A tyrosine sits on a loop of the target, just ahead of a helix that carries a proline, a phenylalanine and a histidine. Further along the site, a cluster of aspartates and a second helix complete the binding surface. The target is a nucleotidyltransferase domain-containing protein from a Chloroflexota bacterium, and the sequence used may be a single domain of it.

Target sequence: MKRHLSAIGSGDSGEVTVPVLPTATLQRFRRIFAAYPELNKVVLYGSRATGKAKPRSDIDLATIGIVDDYRLGRLALDLEDMPIPQKCDLTAYESIRYAPFKRHIDNFGITIYERGDLSRFTPSA

Starting design, an 85-residue minibinder: VRRRRREEEELSEEELYKQAQRFRKQLKRFLRERGLRFGDRNRLLNRAFRYFTKYLERNGRSRDAYARALEMFLRKLRRERRRRQ

Folding the sequences together gives this model.
């Protein structure tokens, strides 16, 4: 029933896992995020974090560290330029005031990037 | 200061989250169809999201409150005021 957070790449045969996102997509994210020194953490939330995503579902991301709306908009633009079929939705975690929305991220969010952390994958929970 | 009102139908916390997500999706579609630059879309989306959730905090947790918040924000946006930056 529940899925492991793991990689199911055709080239990754040493460990059978079901990734939240394709490895190539996560690597592209990492490169883009690293260009933003103020970006401390990115959390995946929504249907992809809860295991209910369809292939075309958006990639819902919350950032920690970017306080400038124009910088967040620039990051959103960089993500939009990625050669992937999904759309990314980007919001600043610090700007979320609506408790049901914030608690969803807190309870089901999966950290996909953290500055200074080189772990392959660090799932929430 | 407005008092929150209970609607006929009480929504769970998960449903309140889904309602907010539906609002974001609808607004994203609207901004996309208007041809705004990507940077402007993200700023407007996040401003609308803050406005919507403030409205829900003040006016209850109903589908009607959601619809009114979206309409009010879109009307405000259409009145233009876009003074570019």
């Amino acid at each position: 029933m529940k899925r492991h957070l793991s990689a199911i790449g055709s080239g990754d045969s040493g460990e059978v896992t079901v990734p939240v996102l394709p490895t190539a997509t996560l690597q592209r994210f990492r490169r883009i995020f690293a260009a933003y020194p103020e970006l401390n953490k990115v959390v995946l939330y929504g249907s992809r974090a809860t295991g209910k995503a369809k292939p075309r579902s958006d990639i819902d991301l919350a950032t920690i560290g970017i306080v400038d709306d124009y910088r967040l908009g620039r990051l959103a633009l960089d993500l939009e330029d990625m050669p992937i079929p999904q759309k990314c939705d980007l919001t600043a975690y610090e700007s979320i005031r609506y408790a049901p929305f914030k608690r969803h991220i807190d309870n089901f969010g999966i950290t996909i990037y953290e500055r200074g952390d080189l772990s392959r994958f660090t799932p929430s929970a | 200061v407005r008092r929150r009102r209970r609607e006929e139908e009480e929504l769970s916390e998960e449903e309140l989250y889904k309602q907010a997500q539906r609002f974001r999706k609808q607004l994203k579609r609207f901004l996309r169809e208007r041809g705004l630059r990507f940077g402007d879309r993200n700023r407007l989306l996040n401003r609308a999201f803050r406005y919507f959730t403030k409205y829900l905090e003040r006016n209850g947790r109903s589908r009607d409150a959601y619809a009114r918040a979206l309409e009010m924000f879109l009307r405000k946006l259409r009145r233009e005021r876009r003074r570019r930056q």

All structures and binding effects here are model predictions, and experiments might show something different.

The binder's first helix runs across the target's P100, F101 and H104 and on to its D58, D60 and D89. The second helix stretches from the target's A76 and E80 to the loop tyrosine, Y98. Every mutation is in the binder, and each variant is built on and compared with the working design, the best one up to that point.

The first variant, F to W at position 38, leaves predicted binding about the same. This second-helix residue initially rests against the target's L77 and E80, while the larger tryptophan lies over the target's L72, G73 and A76. One patch of helix seems to be traded for a comparable one, and the mutation is not kept.

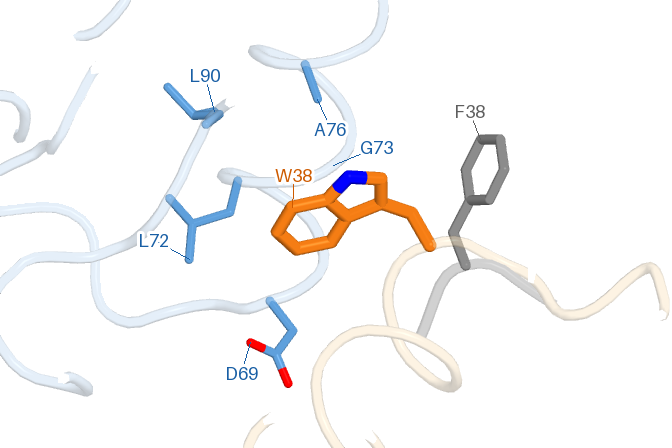
F to W at position 38 near the target's D69, L72, G73, A76 and L90, with the old binder overlaid on the new pose, the old side chain gray, the new one orange and target residues blue. These views use one predicted model apiece and draw its polar contacts as dashes; the text follows the consensus of the predictions, so the two can differ.

With L to Y at position 16 and R to L at position 43, the design is predicted to bind more weakly. On the first helix, the tyrosine keeps leucine's contact with the target's P100 and also reaches its Y98. On the second, the new leucine only grazes the target's D69, where arginine had packed. Removing a positive charge beside an aspartate may be costly, but either mutation could be responsible.

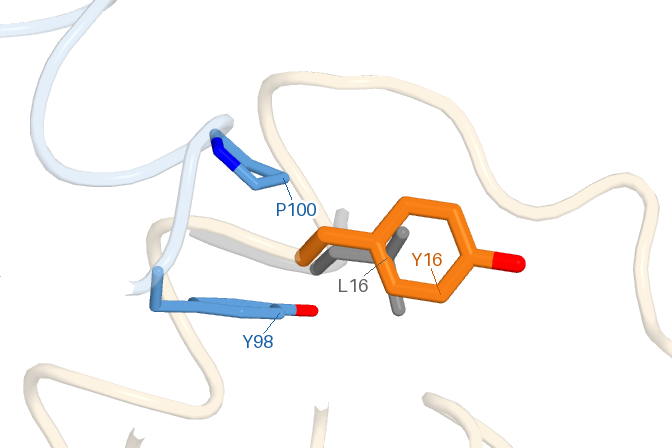
L to Y at position 16, with the target's Y98 and P100.

Changing R to Q at position 32 makes no appreciable difference to predicted binding. The arginine, late in the first helix, just brushes the target's K87, and glutamine finds no lasting partner. There appears to be little to lose here in this pose.

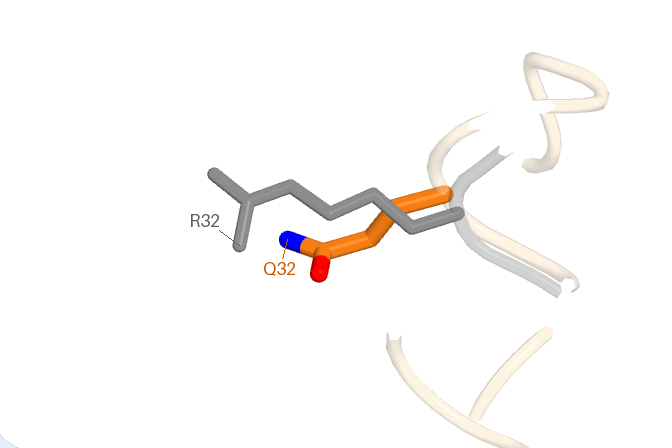
R to Q at position 32, with the old binder overlaid on the new pose and no target residue near enough to draw.

Pairing L to I at position 16 with R to F at position 43 gives a poorer predicted binder. Isoleucine still meets the target's P100, but phenylalanine loses the contact with the target's D69. Both variants that make position 43 hydrophobic have now fallen short. Both also replace the binder's L16, however, so the cause remains open, and the starting design stays in place.

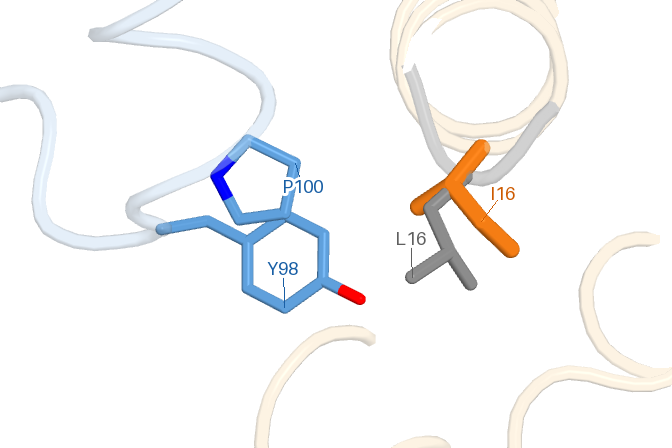
L to I at position 16, with the target's Y98 and P100.

On its own, Y to N at position 17 is predicted to diminish binding sharply. The tyrosine projects from the first helix against the rings of the target's F101 and H104. With asparagine, the binder cannot be placed reliably, so the new contacts are unknown. A short polar side chain probably cannot replace the broad face that an aromatic ring offers this patch.

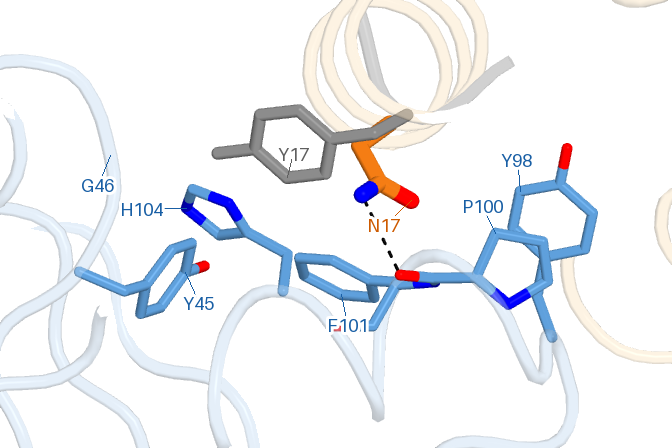
Y to N at position 17, with the target's Y45, G46, Y98, P100, F101 and H104.

The variant with G to E at position 39 and F to E at position 49, both on the second helix, is predicted to bind more tightly. Glycine hardly reaches the target's G73, whereas the glutamate at 39 packs against its D69. At 49, a phenylalanine touching the target's F101 gives way to a glutamate that lies along the target's I96, R97 and Y98 and hydrogen bonds to the backbone of the latter two.

A carboxylate suits the exposed backbone NH groups of a loop, which makes this an appealing explanation, although neither mutation is tested alone. Nearby, the binder's K28 gains a hydrogen bond to the target's T91, and its R24 loses a salt bridge to the target's D89. This variant becomes the working design, and the glutamates are carried forward.

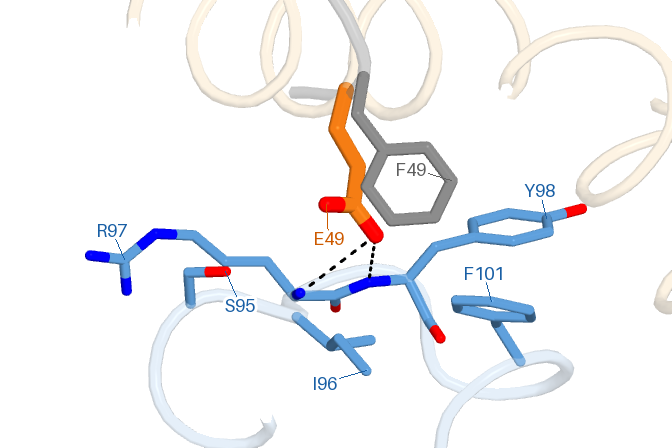
F to E at position 49, with the target's S95, I96, R97, Y98 and F101 and the old binder overlaid on the new pose.

Combining K to N at position 25 with N to G at position 46 produces a much poorer predicted binder. In the working design, the first-helix lysine forms salt bridges with the target's D58, D60 and D89, while neutral asparagine scarcely reaches D89. Glycine at 46 gives up a hydrogen bond to the target's S95 and may loosen the second helix. Leaving the acidic cluster without this positive partner is a likely cost.

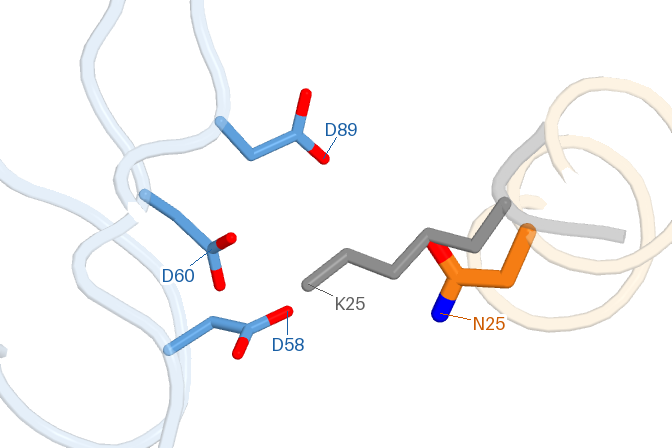
K to N at position 25, with the target's D58, D60 and D89.

Together, F to L at position 38 and E to L at position 39 are predicted to diminish binding. The phenylalanine, which now covers the target's L72, G73 and A76, is replaced by a leucine that meets its L77 instead. Leucine at 39 leaves the target's D69 and only skims its Y70, and the binder's N42 loses its hydrogen bond to that aspartate. Contacts gained elsewhere apparently do not make up for the looser fit on this helix.

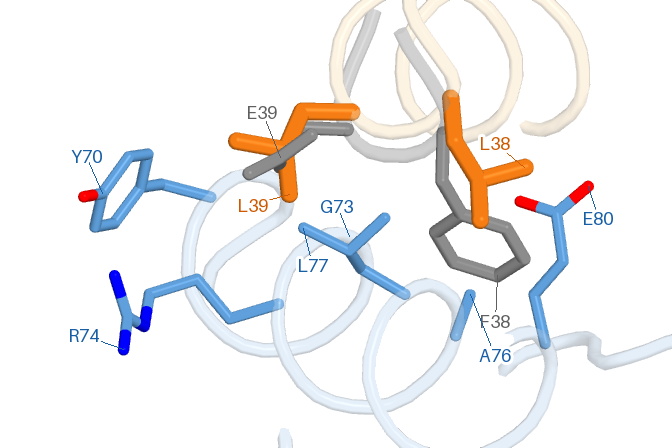
F to L at position 38 and E to L at position 39, with the target's Y70, G73, R74, A76, L77 and E80 and the old binder overlaid on the new pose.

After N to P at position 46, predicted binding is essentially unchanged, and the working design stays. Proline loses the hydrogen bond to the target's S95, just as glycine did, so that bond seems dispensable. This points toward the lysine at 25 as the larger loss in the earlier pair, though glycine and proline need not affect a helix alike.

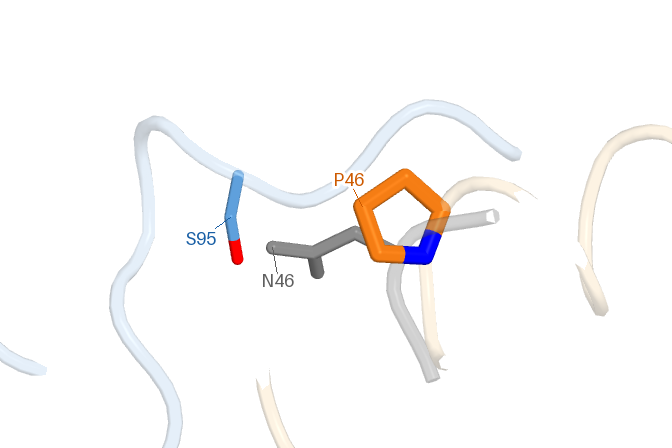
N to P at position 46, with the target's S95.

A variant carrying Y to M at position 17 and N to G at position 42 is predicted to bind far more weakly. Methionine still touches the target's F101 and H104 but misses its Y45, which tyrosine reaches in the working design. Glycine removes the second helix's hydrogen bond to the target's D69, and the binder's F38 and E39 also lose packing. Both ends of the interface are disturbed, so the blame cannot be assigned to one mutation.

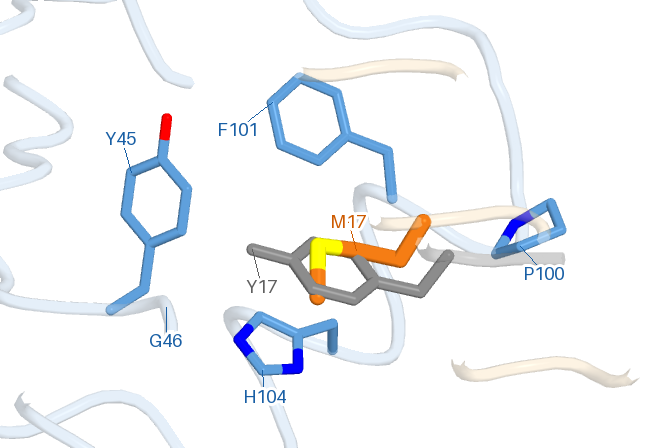
Y to M at position 17, with the target's Y45, G46, P100, F101 and H104.

Switching E to R at position 13 yields a poorer predicted binder. The glutamate, early in the first helix, forms a salt bridge with the target's R103. Arginine still packs there but brings one positive charge up to another, and the binder's R32 also loses a salt bridge to the target's E80. Attraction turning into repulsion at R103 is the simplest reading.

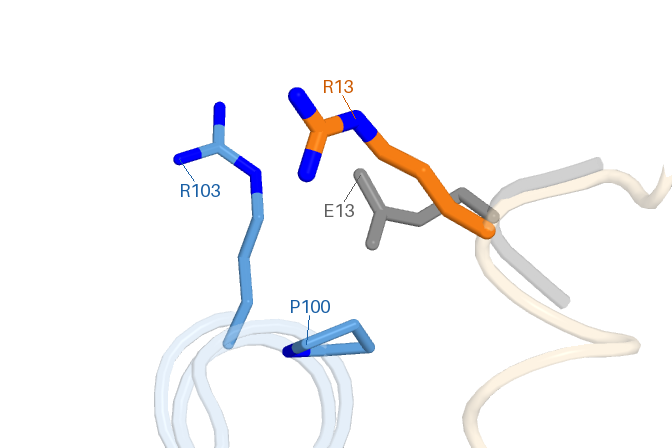
E to R at position 13, with the target's P100 and R103.

For Y to D at position 66, the design is predicted to bind much more weakly. This third-helix tyrosine has no consistent contact with the target, yet the aspartate variant has no dependable pose. Lost contacts do not explain the result. The ring may support the binder's own fold, or a charge may be unwelcome so near the interface.

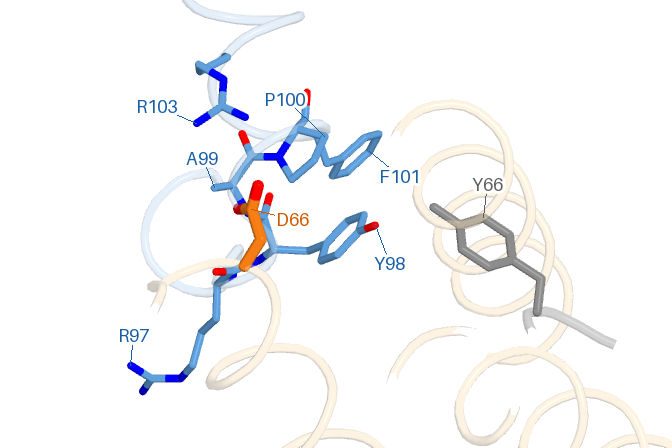
Y to D at position 66, overlaid on the earlier design's pose, with the target's R97, Y98, A99, P100, F101 and R103.

Making Y to F at position 17 along with Q to E at position 21 neither boosts nor diminishes predicted binding noticeably. Phenylalanine keeps the contacts with the target's Y45, F101 and H104, suggesting that the ring matters more than the hydroxyl. One helical turn along, glutamate replaces a hydrogen bond to the target's D60 with a like charge beside it and stops packing on the target's F101. The pair is tolerated but not adopted.

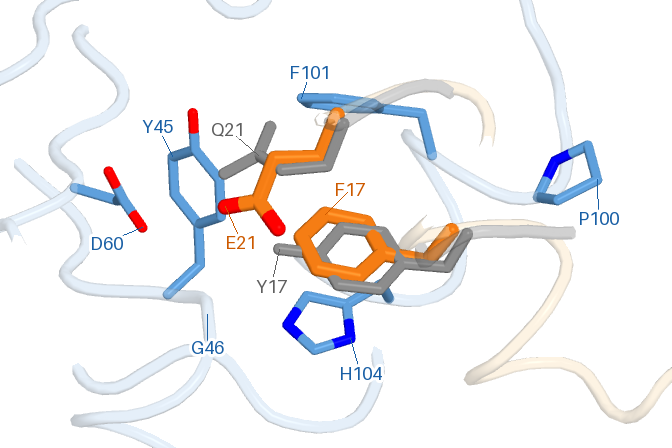
Y to F at position 17 and Q to E at position 21, with the target's Y45, G46, D60, P100, F101 and H104.

Predicted binding also holds level with E to D at position 39. The shorter acid still packs against the target's D69, so exact length appears unimportant here. The working design retains its glutamate.

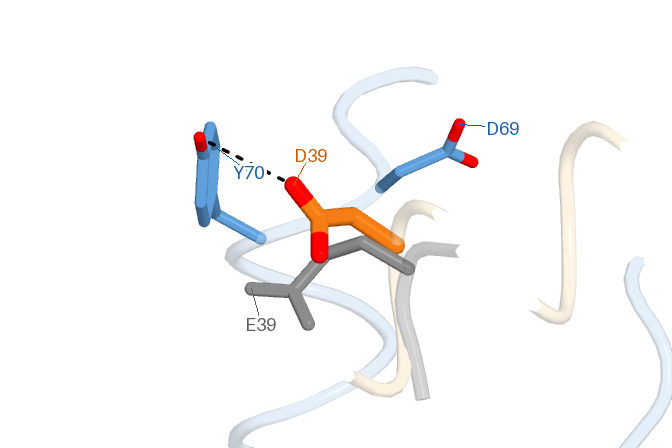
E to D at position 39, with the target's D69 and Y70.

The single mutation A to F at position 20 is predicted to boost binding. Both side chains reach from the first helix to the target's Y98, but a phenyl ring offers much more surface than a methyl group and probably fills the space better. The binder's E13 and Y17 gain packing on the target's P100, and its R24 regains the salt bridge to the target's D89. Hydrogen bonds from the binder's Q21 to the target's D60 and from its K28 to the target's T91 are lost. This variant becomes the working design.

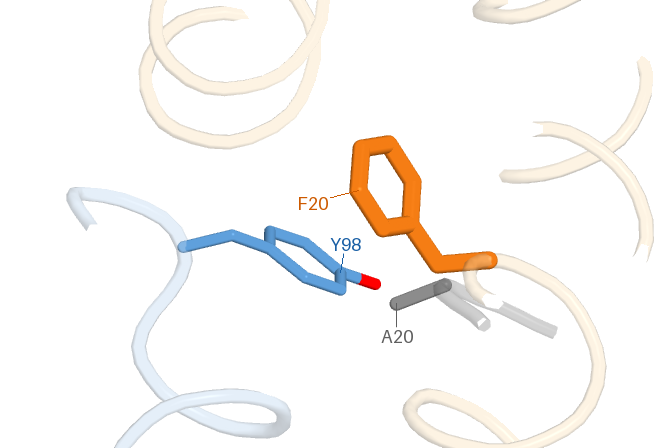
A to F at position 20, with the target's Y98.

When Y to F at position 17 comes with K to R at position 28, the design is predicted to bind more weakly. Phenylalanine keeps most of tyrosine's partners but exchanges the target's P100 for its G46. Arginine, further along the first helix, preserves the salt bridge to the target's D89. Elsewhere, the binder's Q21 leaves the target's F101, and its T53 loses a hydrogen bond to the backbone of the target's R97. Phenylalanine at 17 was tolerated earlier, so the cost may come from the arginine or from the new neighboring ring at 20.

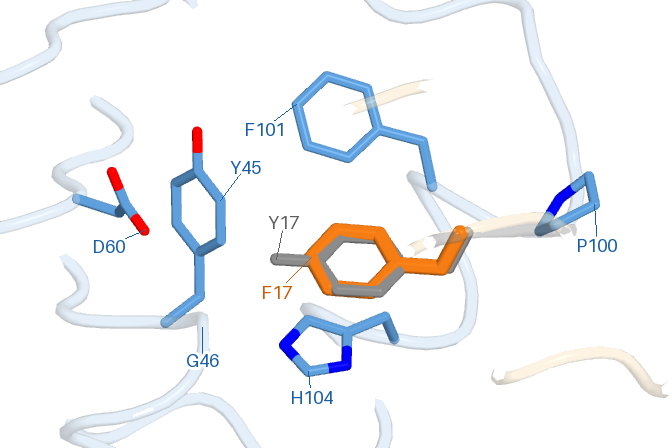
Y to F at position 17, with the target's Y45, G46, D60, P100, F101 and H104.

Replacing L with Q at position 16 makes a poorer predicted binder. Glutamine still touches the target's P100, but its polar amide is probably a worse match for the nonpolar proline ring. Next door, the binder's Y17 loses contact with the target's Y45 and P100, and new contacts from the binder's F20, E49 and Y66 do not seem to compensate.

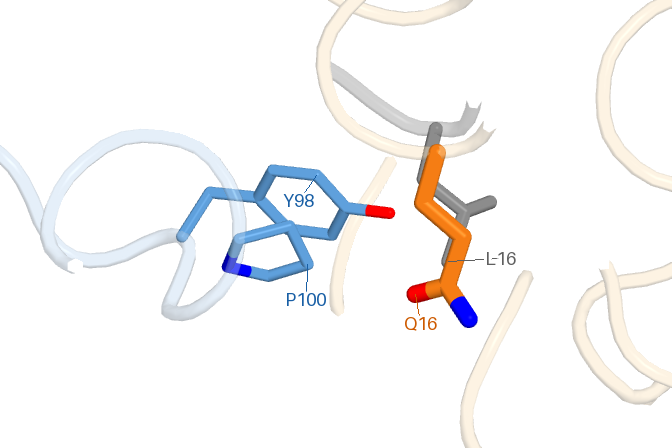
L to Q at position 16, with the target's Y98 and P100.

The best design overall carries A to F at position 20, G to E at position 39 and F to E at position 49. It is predicted to bind far more tightly than the starting design, and its interface is modelled with confidence.

Final design: VRRRRREEEELSEEELYKQFQRFRKQLKRFLRERGLRFEDRNRLLNRAERYFTKYLERNGRSRDAYARALEMFLRKLRRERRRRQ

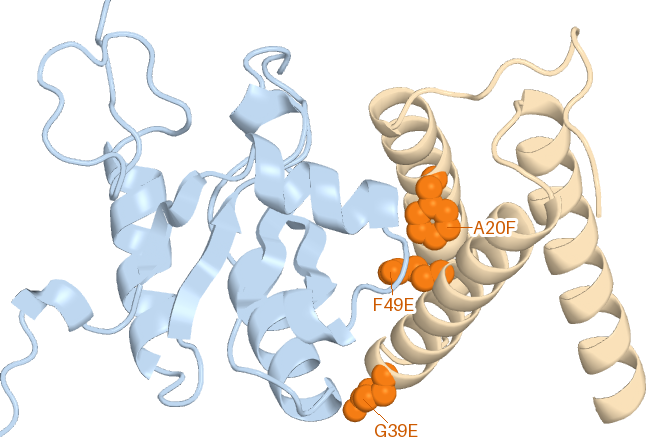
The whole final complex, with the target pale blue, the binder pale orange and the side chains that differ from the start as orange spheres.

The predictions favor a binder that covers the target's Y98, P100, F101 and H104 with well-fitted nonpolar side chains. That means an aromatic ring at binder position 17, with tyrosine the safest choice, phenylalanine at 20 and leucine at 16. They also favor glutamate at 49, against the backbone of the target's R97 and Y98, together with an acid of either length at 39, although the separate contributions of these two are unknown.

Around that core, the preferred pattern is an acid at binder position 13 facing the target's R103, and lysines at 25 and 28 facing its aspartate cluster. An aromatic residue at 38 and asparagine at 42 suit the target helix running from D69 to A76, though the evidence for needing these residues and the lysines comes from paired mutations. Binder position 46 tolerates the loss of its hydrogen bond, at least with proline. The predictions argue against a short polar residue at 17, a polar amide at 16, a positive charge at 13 and, less certainly, a neutral residue at 25. They also warn against an acid in place of the binder's Y66, even though that tyrosine makes no steady contact with the target.